The target was a CMP/dCMP-type deaminase domain-containing protein from Bacillota.

Target sequence: MVKPEINKRISKVDAYLNCAENFAYRSTCIKRKYGAVIVKDDAVISTGYNGSPRGFENCCDIGECPRIRKNMHQGEGYAICRAVHAEANALLNCSREQTIGADLYLAGVNPNDLSVHKAKPCPLCARMIIQAGIRKVYLRTGGGADCYEEIRAQDLEWYTREE

Starting minibinder sequence: DEELSEEELEELMEKMVDMYEEFDKKFGEGDNEVFKLVLKGLVYFEDGDQEEFLEMFHEFLELIAELESQ

Co-folded model of the target and the binder:
């Protein structure tokens, strides 16, 4: 989590991404932990995290899934761990009217060392974020201040098609 | 009791999103109930929970048909 220097404050974006990271720690997934917060008018209106008890690495993490990868799981008793649970749960926990014009903050962490893992929406999730009327998505990319990507919702579809 | 392949399930999920986008264009206001069904469908699809996904898909089809008949 980003912490301030003495006698300084962190940015609003870093503060909301810290909130998303805190909700990621609620996840029971053993592969990846994801947290999400939705913010409108400087207020957190909803939160979510992935709730799968066991997980596999999923294609949503790499942003290359025009279709959800069919055979990513190892079949070794691991459930698929998906960022989609975090963002979908956040969207489910408030009304679509509330999400119009809101911003979405996503943070992912590796459960073994709590290092940052970038949570990238998959193509289907990107379409639903757009339909929710979300304005911007912020993705934590590193542990330091200002280590994030800011993406307009209209650009999400192109963003998810990158290798 | 028909088992669908992962590819067939993905095609249905994509169709659900396609149909929702067309529904939203026609009616000019996002119906929160329809939107929530699509979101729940996406979660079940991502979990590989075919039975629950198909249930959400059928509920979605019924709700769309009902709303379009008004």
């Amino acid at each position: 989590m980003v912490k301030p220097e003495i006698n300084k404050r962190i940015s609003k974006v870093d503060a909301y991404l810290n909130c998303a990271e805190n909700f990621a720690y609620r996840s029971t997934c053993i592969k990846r932990k994801y947290g999400a917060v939705i913010v409108k008018d400087d207020a957190v209106i909803s939160t979510g995290y992935n709730g799968s008890p066991r997980g596999f690495e999923n294609c949503c993490d790499i942003g290359e899934c025009p279709r959800i990868r069919k055979n990513m799981h190892q079949g070794e008793g691991y459930a698929i761990c998906r960022a989609v649970h975090a963002e979908a749960n956040a969207l489910l926990n408030c009304s679509r009217e509330q999400t119009i014009g809101a911003d979405l903050y996503l943070a992912g962490v590796n459960p073994n060392d709590l290092s940052v893992h970038k949570a990238k929406p998959c193509p289907l999730c990107a379409r639903m974020i757009i339909q929710a009327g979300i304005r911007k998505v912020y993705l934590r990319t590193g542990g330091g201040a200002d280590c994030y990507e800011e993406i307009r919702a209209q650009d999400l579809e192109w963003y998810t098609r990158e290798e | 009791d028909e088992e669908l392949s992962e590819e067939e399930l993905e095609e249905l999920m994509e169709k659900m999103v396609d149909m929702y986008e067309e529904f939203d264009k026609k009616f000019g206001e996002g119906d929160n109930e329809v939107f929530k069904l699509v979101l729940k469908g996406l979660v079940y699809f991502e979990d590989g929970d075919q039975e629950e996904f198909l249930e959400m898909f059928h509920e979605f089809l019924e709700l769309i048909a009902e709303l379009e008949s008004q």

All structures and binding effects described here were predicted by computation, and none was measured.

The first mutant changed binder Leu42 to Ile. In helix 2, the leucine had rested against target Val84, Leu124 and Cys125. The prediction was that, should this mutation be made, recognition of the target would continue essentially unaltered. Isoleucine kept Leu124 and traded the other partners for target Met128, suggesting that either aliphatic shape could cover this hydrophobic patch. The starting design remained the parent sequence.

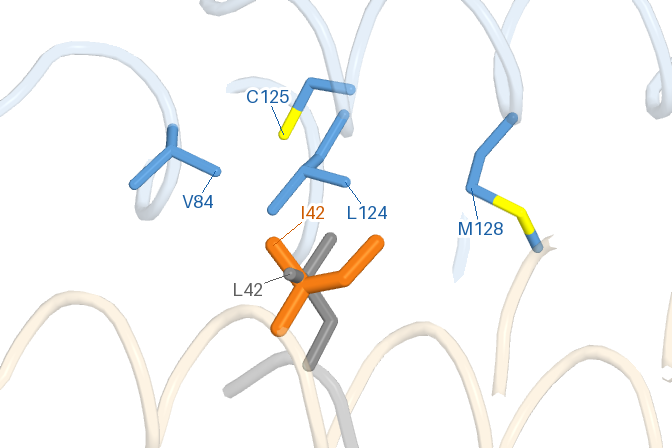
Leu42 to Ile, with the old side chain gray, the new one orange, and target Val84, Leu124, Cys125 and Met128 blue. Here and below, any dashes link polar atoms that lie close in one sampled model; the description keeps to bonds found in a majority of the models.

In binder helix 1, Tyr20 to Ser replaced a residue that hydrogen-bonded to target Arg96 and lay against Gln131. Here the computed call was that binding was up. Serine hydrogen-bonded to Gln131, including through the backbone, and binder Asp24 also bonded to it, although binder Glu46 lost its salt bridge to target Arg82. The small side chain may have let polar groups gather around the glutamine. This mutant became the parent sequence.

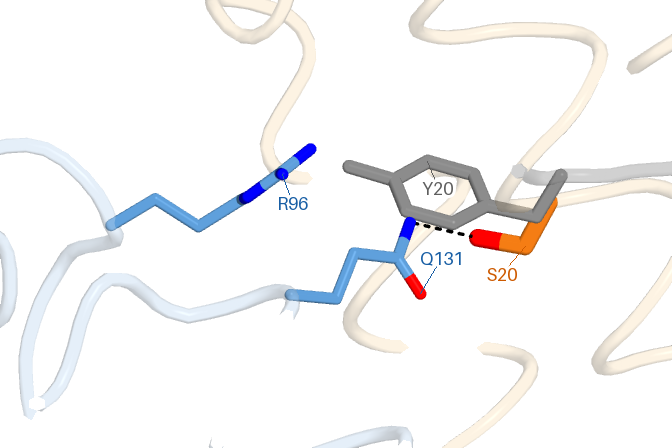
Tyr20 to Ser, with target Arg96 and Gln131.

The next mutant combined Met13 to Tyr in helix 1 with Lys36 to Leu in helix 2. The methionine had touched target Leu124, and the lysine target Leu92. This was likely a far poorer binder than the parent sequence, and it was dropped. No reliable bound arrangement emerged, so contacts could neither explain the loss nor assign it to one mutation.

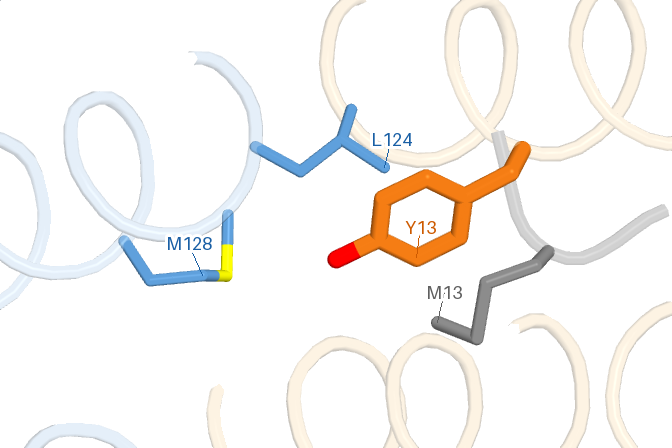
Met13 to Tyr, with target Leu124 and Met128.

Glu2 to Pro, at a loop position with no lasting target contact, came with Asn32 to Asp in helix 2, where the asparagine had grazed target Arg96. Relative to the parent sequence, the pair was predicted to bind better. Pro2 stayed out of the interface, while Asp32 settled against target Ser95 and hydrogen-bonded to the Arg96 backbone. A negative charge plausibly suited the neighborhood of an arginine, though neither mutation was tested alone. Both were carried forward.

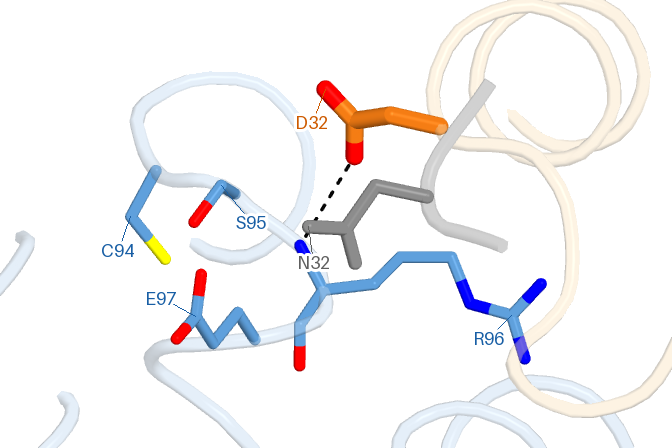
Asn32 to Asp, with target Cys94, Ser95, Arg96 and Glu97.

Leu39 to Phe was paired with Asp49 to Gln. The helix 2 leucine had nestled among target Ala88, Leu91, Leu92 and Met128, and the loop aspartate had brushed target Lys70. The thing to know about this pair was that it weakened the modelled interaction. The ring additionally reached target Glu87 and Cys125, but binder Lys36 lost its hydrogen bonds to the target backbone, and Gln49 had no stable partner. The ring may have gained contact at its neighbors' expense. Neither mutation was kept.

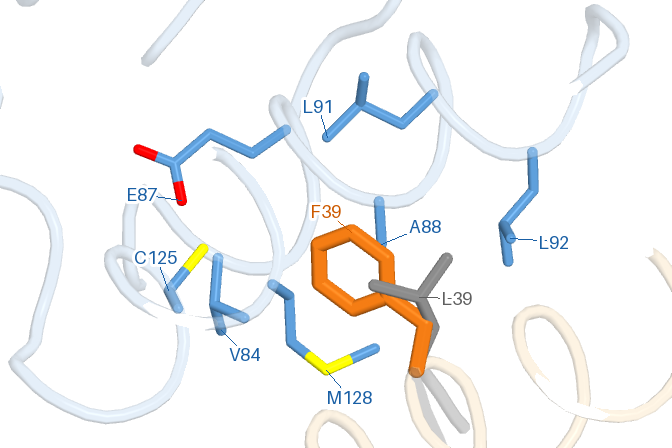
Leu39 to Phe, with target Glu87, Ala88, Leu91, Leu92, Cys125 and Met128.

Glu21 to Thr altered a helix 1 residue salt-bridged to target Arg127, and Gly48 to Ser altered a loop residue without a regular partner. Were both made, recognition was expected to deteriorate. Threonine only skimmed target Arg127 and Gln131, and Ser48 remained unengaged. Loss of the charge pair was the likeliest cause, although replacing a flexible glycine could also have mattered. The parent sequence stood.

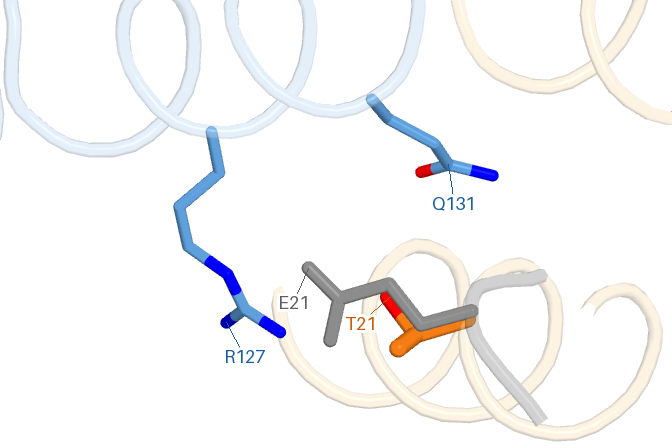
Glu21 to Thr, with target Arg127 and Gln131.

Leu39 to Gln, made alone, returned to the binder position surrounded by target Ala88, Leu91, Leu92 and Met128. The predicted verdict was that binding was sharply down. Glutamine lost Ala88, the binder shifted on the target, and binder Leu42 exchanged target Cys125 for Met128. Burying an amide among nonpolar side chains probably cost it its bonds to water with little in return. The mutation was discarded.

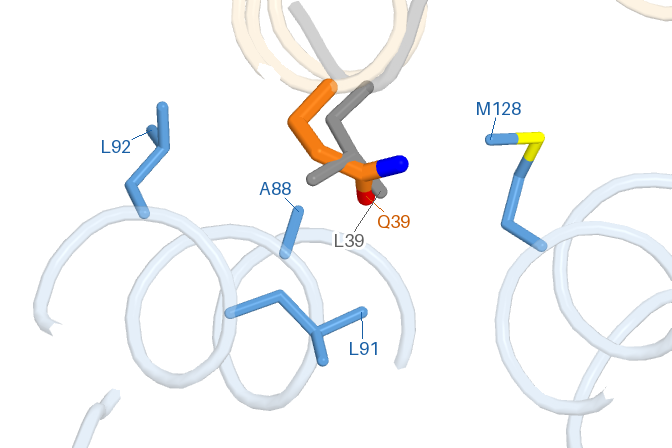
Leu39 to Gln, with target Ala88, Leu91, Leu92 and Met128.

Another mutant joined Asp18 to Gln with Gly48 to Ala. The helix 1 aspartate had formed a salt bridge with target Arg127, whereas the loop glycine had no persistent contact. Modelling made this a likely poorer binder than the parent sequence, which was retained. Gln18 scarcely reached Arg127, and a new bridge to it from binder Glu14 apparently did not compensate. This again suggested a need for acidic partners, but again the glycine had changed too.

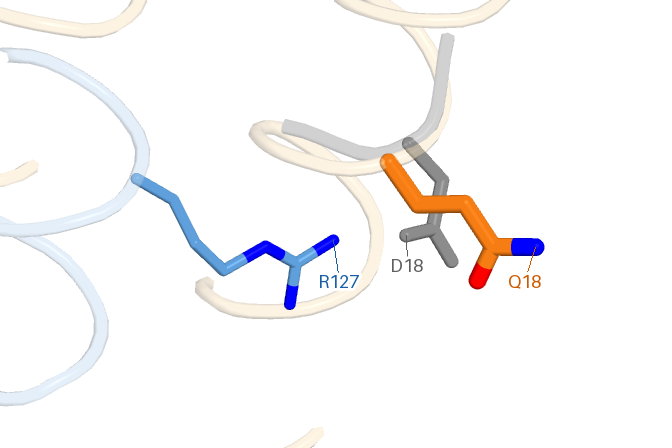
Asp18 to Gln, with target Arg127.

Phe35 to Trp and Asp47 to Val both lay in binder helix 2. The phenylalanine had pressed against target Arg96, Met128, Gln131 and Ala132, and the aspartate had hydrogen-bonded to target His85. Compared with the parent sequence, the mutant was computed to bind worse. Tryptophan kept the same partners, while valine gave up the His85 bond and met target Pro53 and Arg82 as the binder moved. Either the added bulk or the missing bond could have been responsible, and neither mutation was adopted.

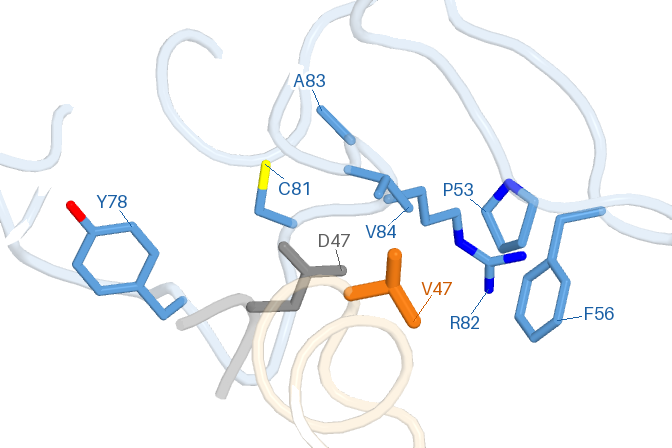
Asp47 to Val, with target residues including Pro53, Arg82 and Val84.

Val17 to Trp was tried with Glu51 to Lys. The helix 1 valine had sat against target Arg127 and Met128, while the helix 3 glutamate had no sustained contact. The main finding was that the pair greatly weakened the predicted interaction, and it was set aside. The binder could not be placed with confidence, so crowding by tryptophan was only a guess, with no contacts to support it.

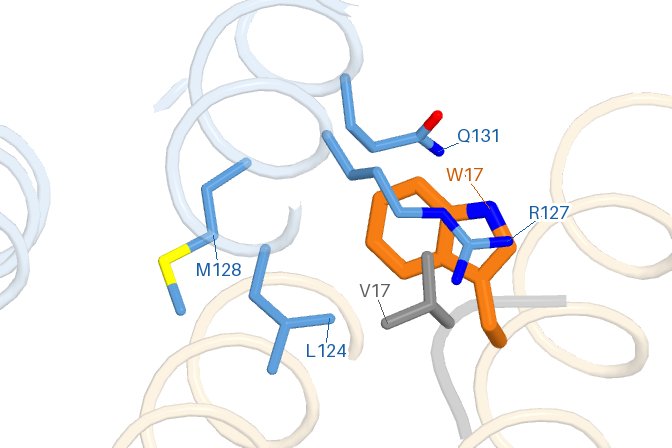
Val17 to Trp, with target Leu124, Arg127, Met128 and Gln131.

Leu39 to Trp came with Glu46 to Tyr, also in helix 2. The leucine had contacted target Ala88, Leu91, Leu92 and Met128, and the glutamate had touched target Val84 and regained its bridge to Arg82. With both made, recognition was predicted to stay about the same. Tryptophan extended to target Val84, Glu87, Cys125 and Ile129, and tyrosine lay against Arg82, Val84, Cys122 and Cys125. Broader packing may have offset the loss of the salt bridge and of binder Lys36's bonds to the target backbone. Position 39 could evidently hold a large ring, but the parent sequence stayed.

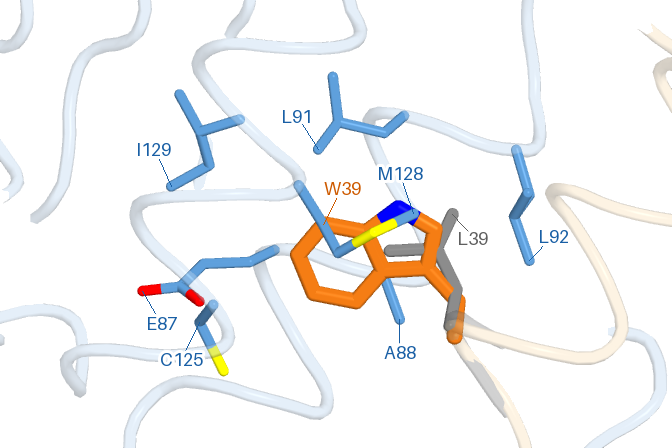
Leu39 to Trp, with target Glu87, Ala88, Leu91, Leu92, Cys125, Met128 and Ile129.

Glu14 to Arg accompanied Lys36 to Tyr. The helix 1 glutamate had lightly touched target Leu124, and the lysine had lain along target Leu92, hydrogen-bonding to the backbone there and at Cys94. The computed call was that binding was far down. Arg14 only grazed target Leu124 and Arg127. Tyr36 bonded to the backbone of target Cys94 and Arg96, but the binder shifted, and its Ser20 and Asp32 lost backbone hydrogen bonds. A rigid ring may have been a poor substitute for flexible lysine, or Arg14 may have repelled Arg127. Both were rejected.

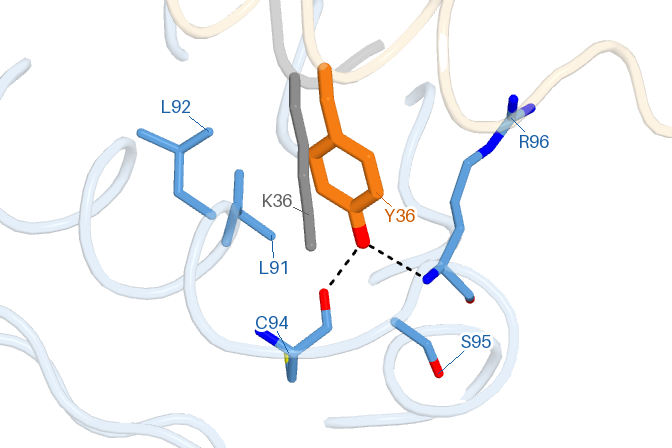
Lys36 to Tyr, with target Leu92, Cys94, Ser95 and Arg96.

Phe27 to Arg, at a helix 1 position without stable target contact, was combined with Val43 to Leu in helix 2, where valine had touched target His85. By prediction, this was likely a better binder than the parent sequence. Leucine reached target Ala88 as well as His85, and Arg27 remained unengaged. Elsewhere, binder Asp32 gained packing against target Arg96, and binder Leu42 lost Cys125. Leucine perhaps filled its space more fully, although its contribution was not isolated. Both mutations entered the parent sequence.

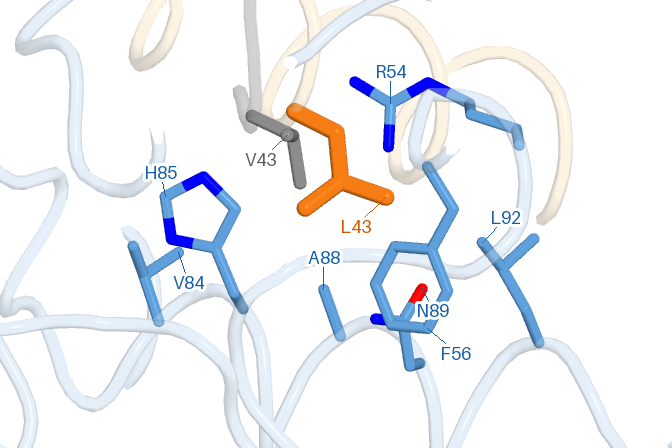
Val43 to Leu, with target residues including His85 and Ala88.

Glu3 to Asn changed a binder loop residue with no steady partner, while Ser20 to Tyr replaced the serine bonded to target Gln131. Relative to the parent sequence, this mutant was expected to bind worse. Tyrosine recovered its bond to target Arg96, but the hydrogen bonds from binder positions 20 and 24 to Gln131 vanished, and Asn3 found no partner. Mirroring the earlier single mutation, this supported the value of the Gln131 network. Neither change was kept.

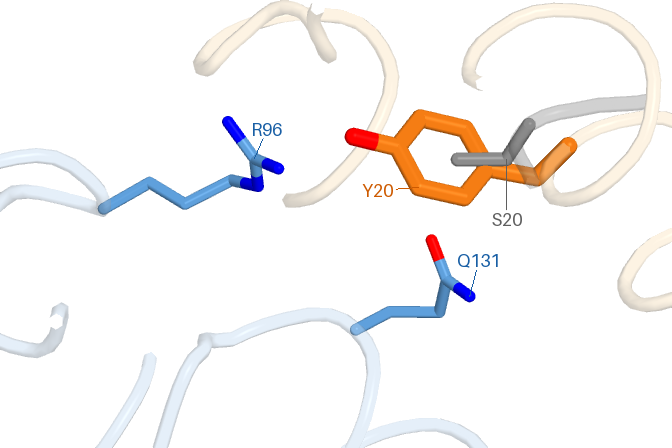
Ser20 to Tyr, with target Arg96 and Gln131.

Glu29 to Ser, in a loop and without lasting target contact, was paired with Leu43 to Ile, where leucine had met target His85 and Ala88. The point to note was that the pair left the modelled interaction much as it was. Isoleucine held both partners and Ser29 gained none, suggesting that reach mattered more than branching at position 43. The parent sequence was unchanged.

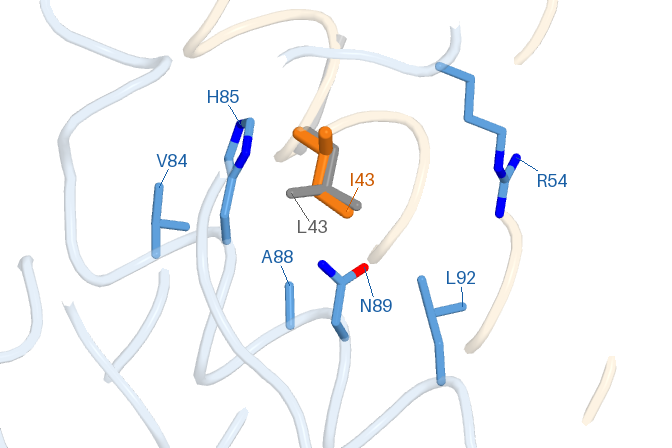
Leu43 to Ile, with target residues including His85 and Ala88.

The loop mutation Glu3 to Asn reappeared alongside Glu10 to Arg, which replaced a helix 1 residue salt-bridged to target Arg67. Should both be made, the prediction ran, recognition would carry on largely unaltered. Asn3 stayed unengaged, and Arg10 lost the bridge and merely brushed target Glu76, Gly77 and Leu124. That charge pair seemingly contributed little. The parent sequence was retained.

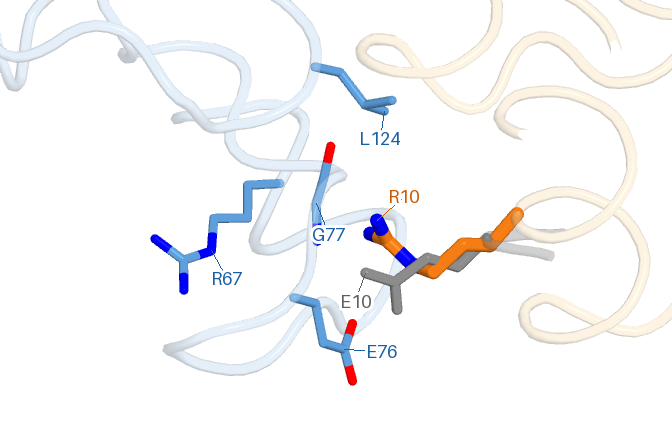
Glu10 to Arg, with target Arg67, Glu76, Gly77 and Leu124.

Asp24 to Tyr changed a binder helix 1 residue that bridged to target Arg96 and hydrogen-bonded to Gln131. The call from modelling was that binding was down. Tyrosine only leaned on Arg96, and binder Ser20 lost its backbone hydrogen bond with Gln131. Aromatic packing apparently could not replace a carboxylate serving both polar partners, and the mutation was dropped.

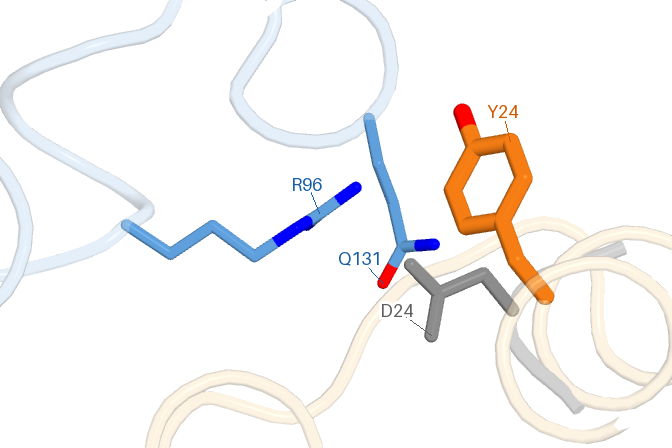
Asp24 to Tyr, with target Arg96 and Gln131.

Leu39 to Gln was combined with Leu43 to Tyr. Together these binder leucines had covered target His85, Ala88, Leu91, Leu92 and Met128. The mutant was predicted to be a much poorer binder than the parent sequence. Both positions lost Ala88, tyrosine made only glancing contact with target Asn89, and the displaced binder lost the bond from its Asp47 to His85. Since Gln39 had been very damaging alone, the tyrosine's share remained unclear. Neither was carried forward.

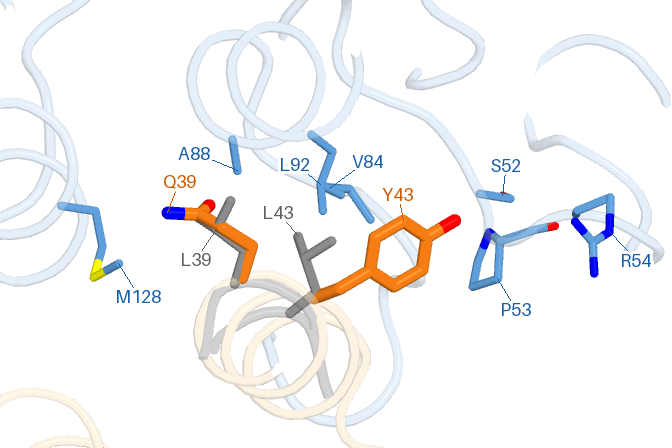
Leu43 to Tyr and Leu39 to Gln, with target residues including Val84, Ala88, Leu92 and Met128.

The best design overall carried Glu2 to Pro, Tyr20 to Ser, Phe27 to Arg, Asn32 to Asp and Val43 to Leu. It was predicted to bind far better than the start, with a confidently modelled interface.

Final sequence: DPELSEEELEELMEKMVDMSEEFDKKRGEGDDEVFKLVLKGLLYFEDGDQEEFLEMFHEFLELIAELESQ

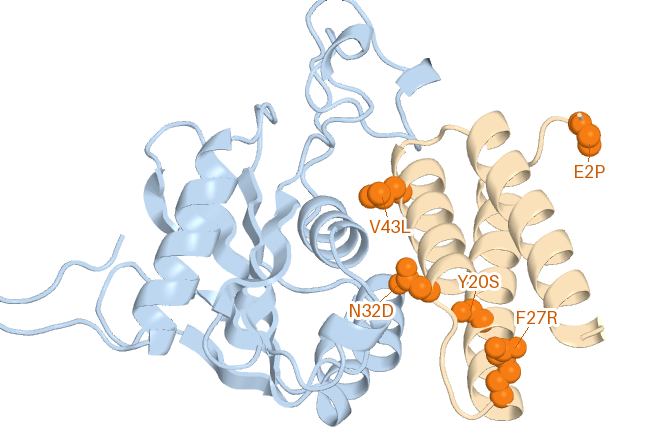
The whole final complex, with the target pale blue, the binder pale orange, and side chains that differ from the start as orange spheres.

Along binder helix 2, the predictions favored hydrophobic side chains facing target Val84, Ala88, Leu91, Leu92, Leu124 and Met128. These were Phe35, Val38, Leu39, and leucine or isoleucine at positions 42 and 43. Mutants with larger rings in this patch brought no gain. Polar anchors flanked it, with binder Asp32 and Lys36 bonding to the target backbone and Asp47 to target His85.

Along helix 1, the predictions favored a small hydrogen-bonding residue at position 20 for target Gln131, and aspartate at position 24 for target Arg96 and Gln131. Less directly, paired mutations supported keeping the compact Val17 and the acidic Asp18 and Glu21 near target Arg127. The clearest things to avoid were a polar amide at position 39 and tyrosine at position 20 or 24. Replacing Lys36 also looked risky, although it was never changed alone.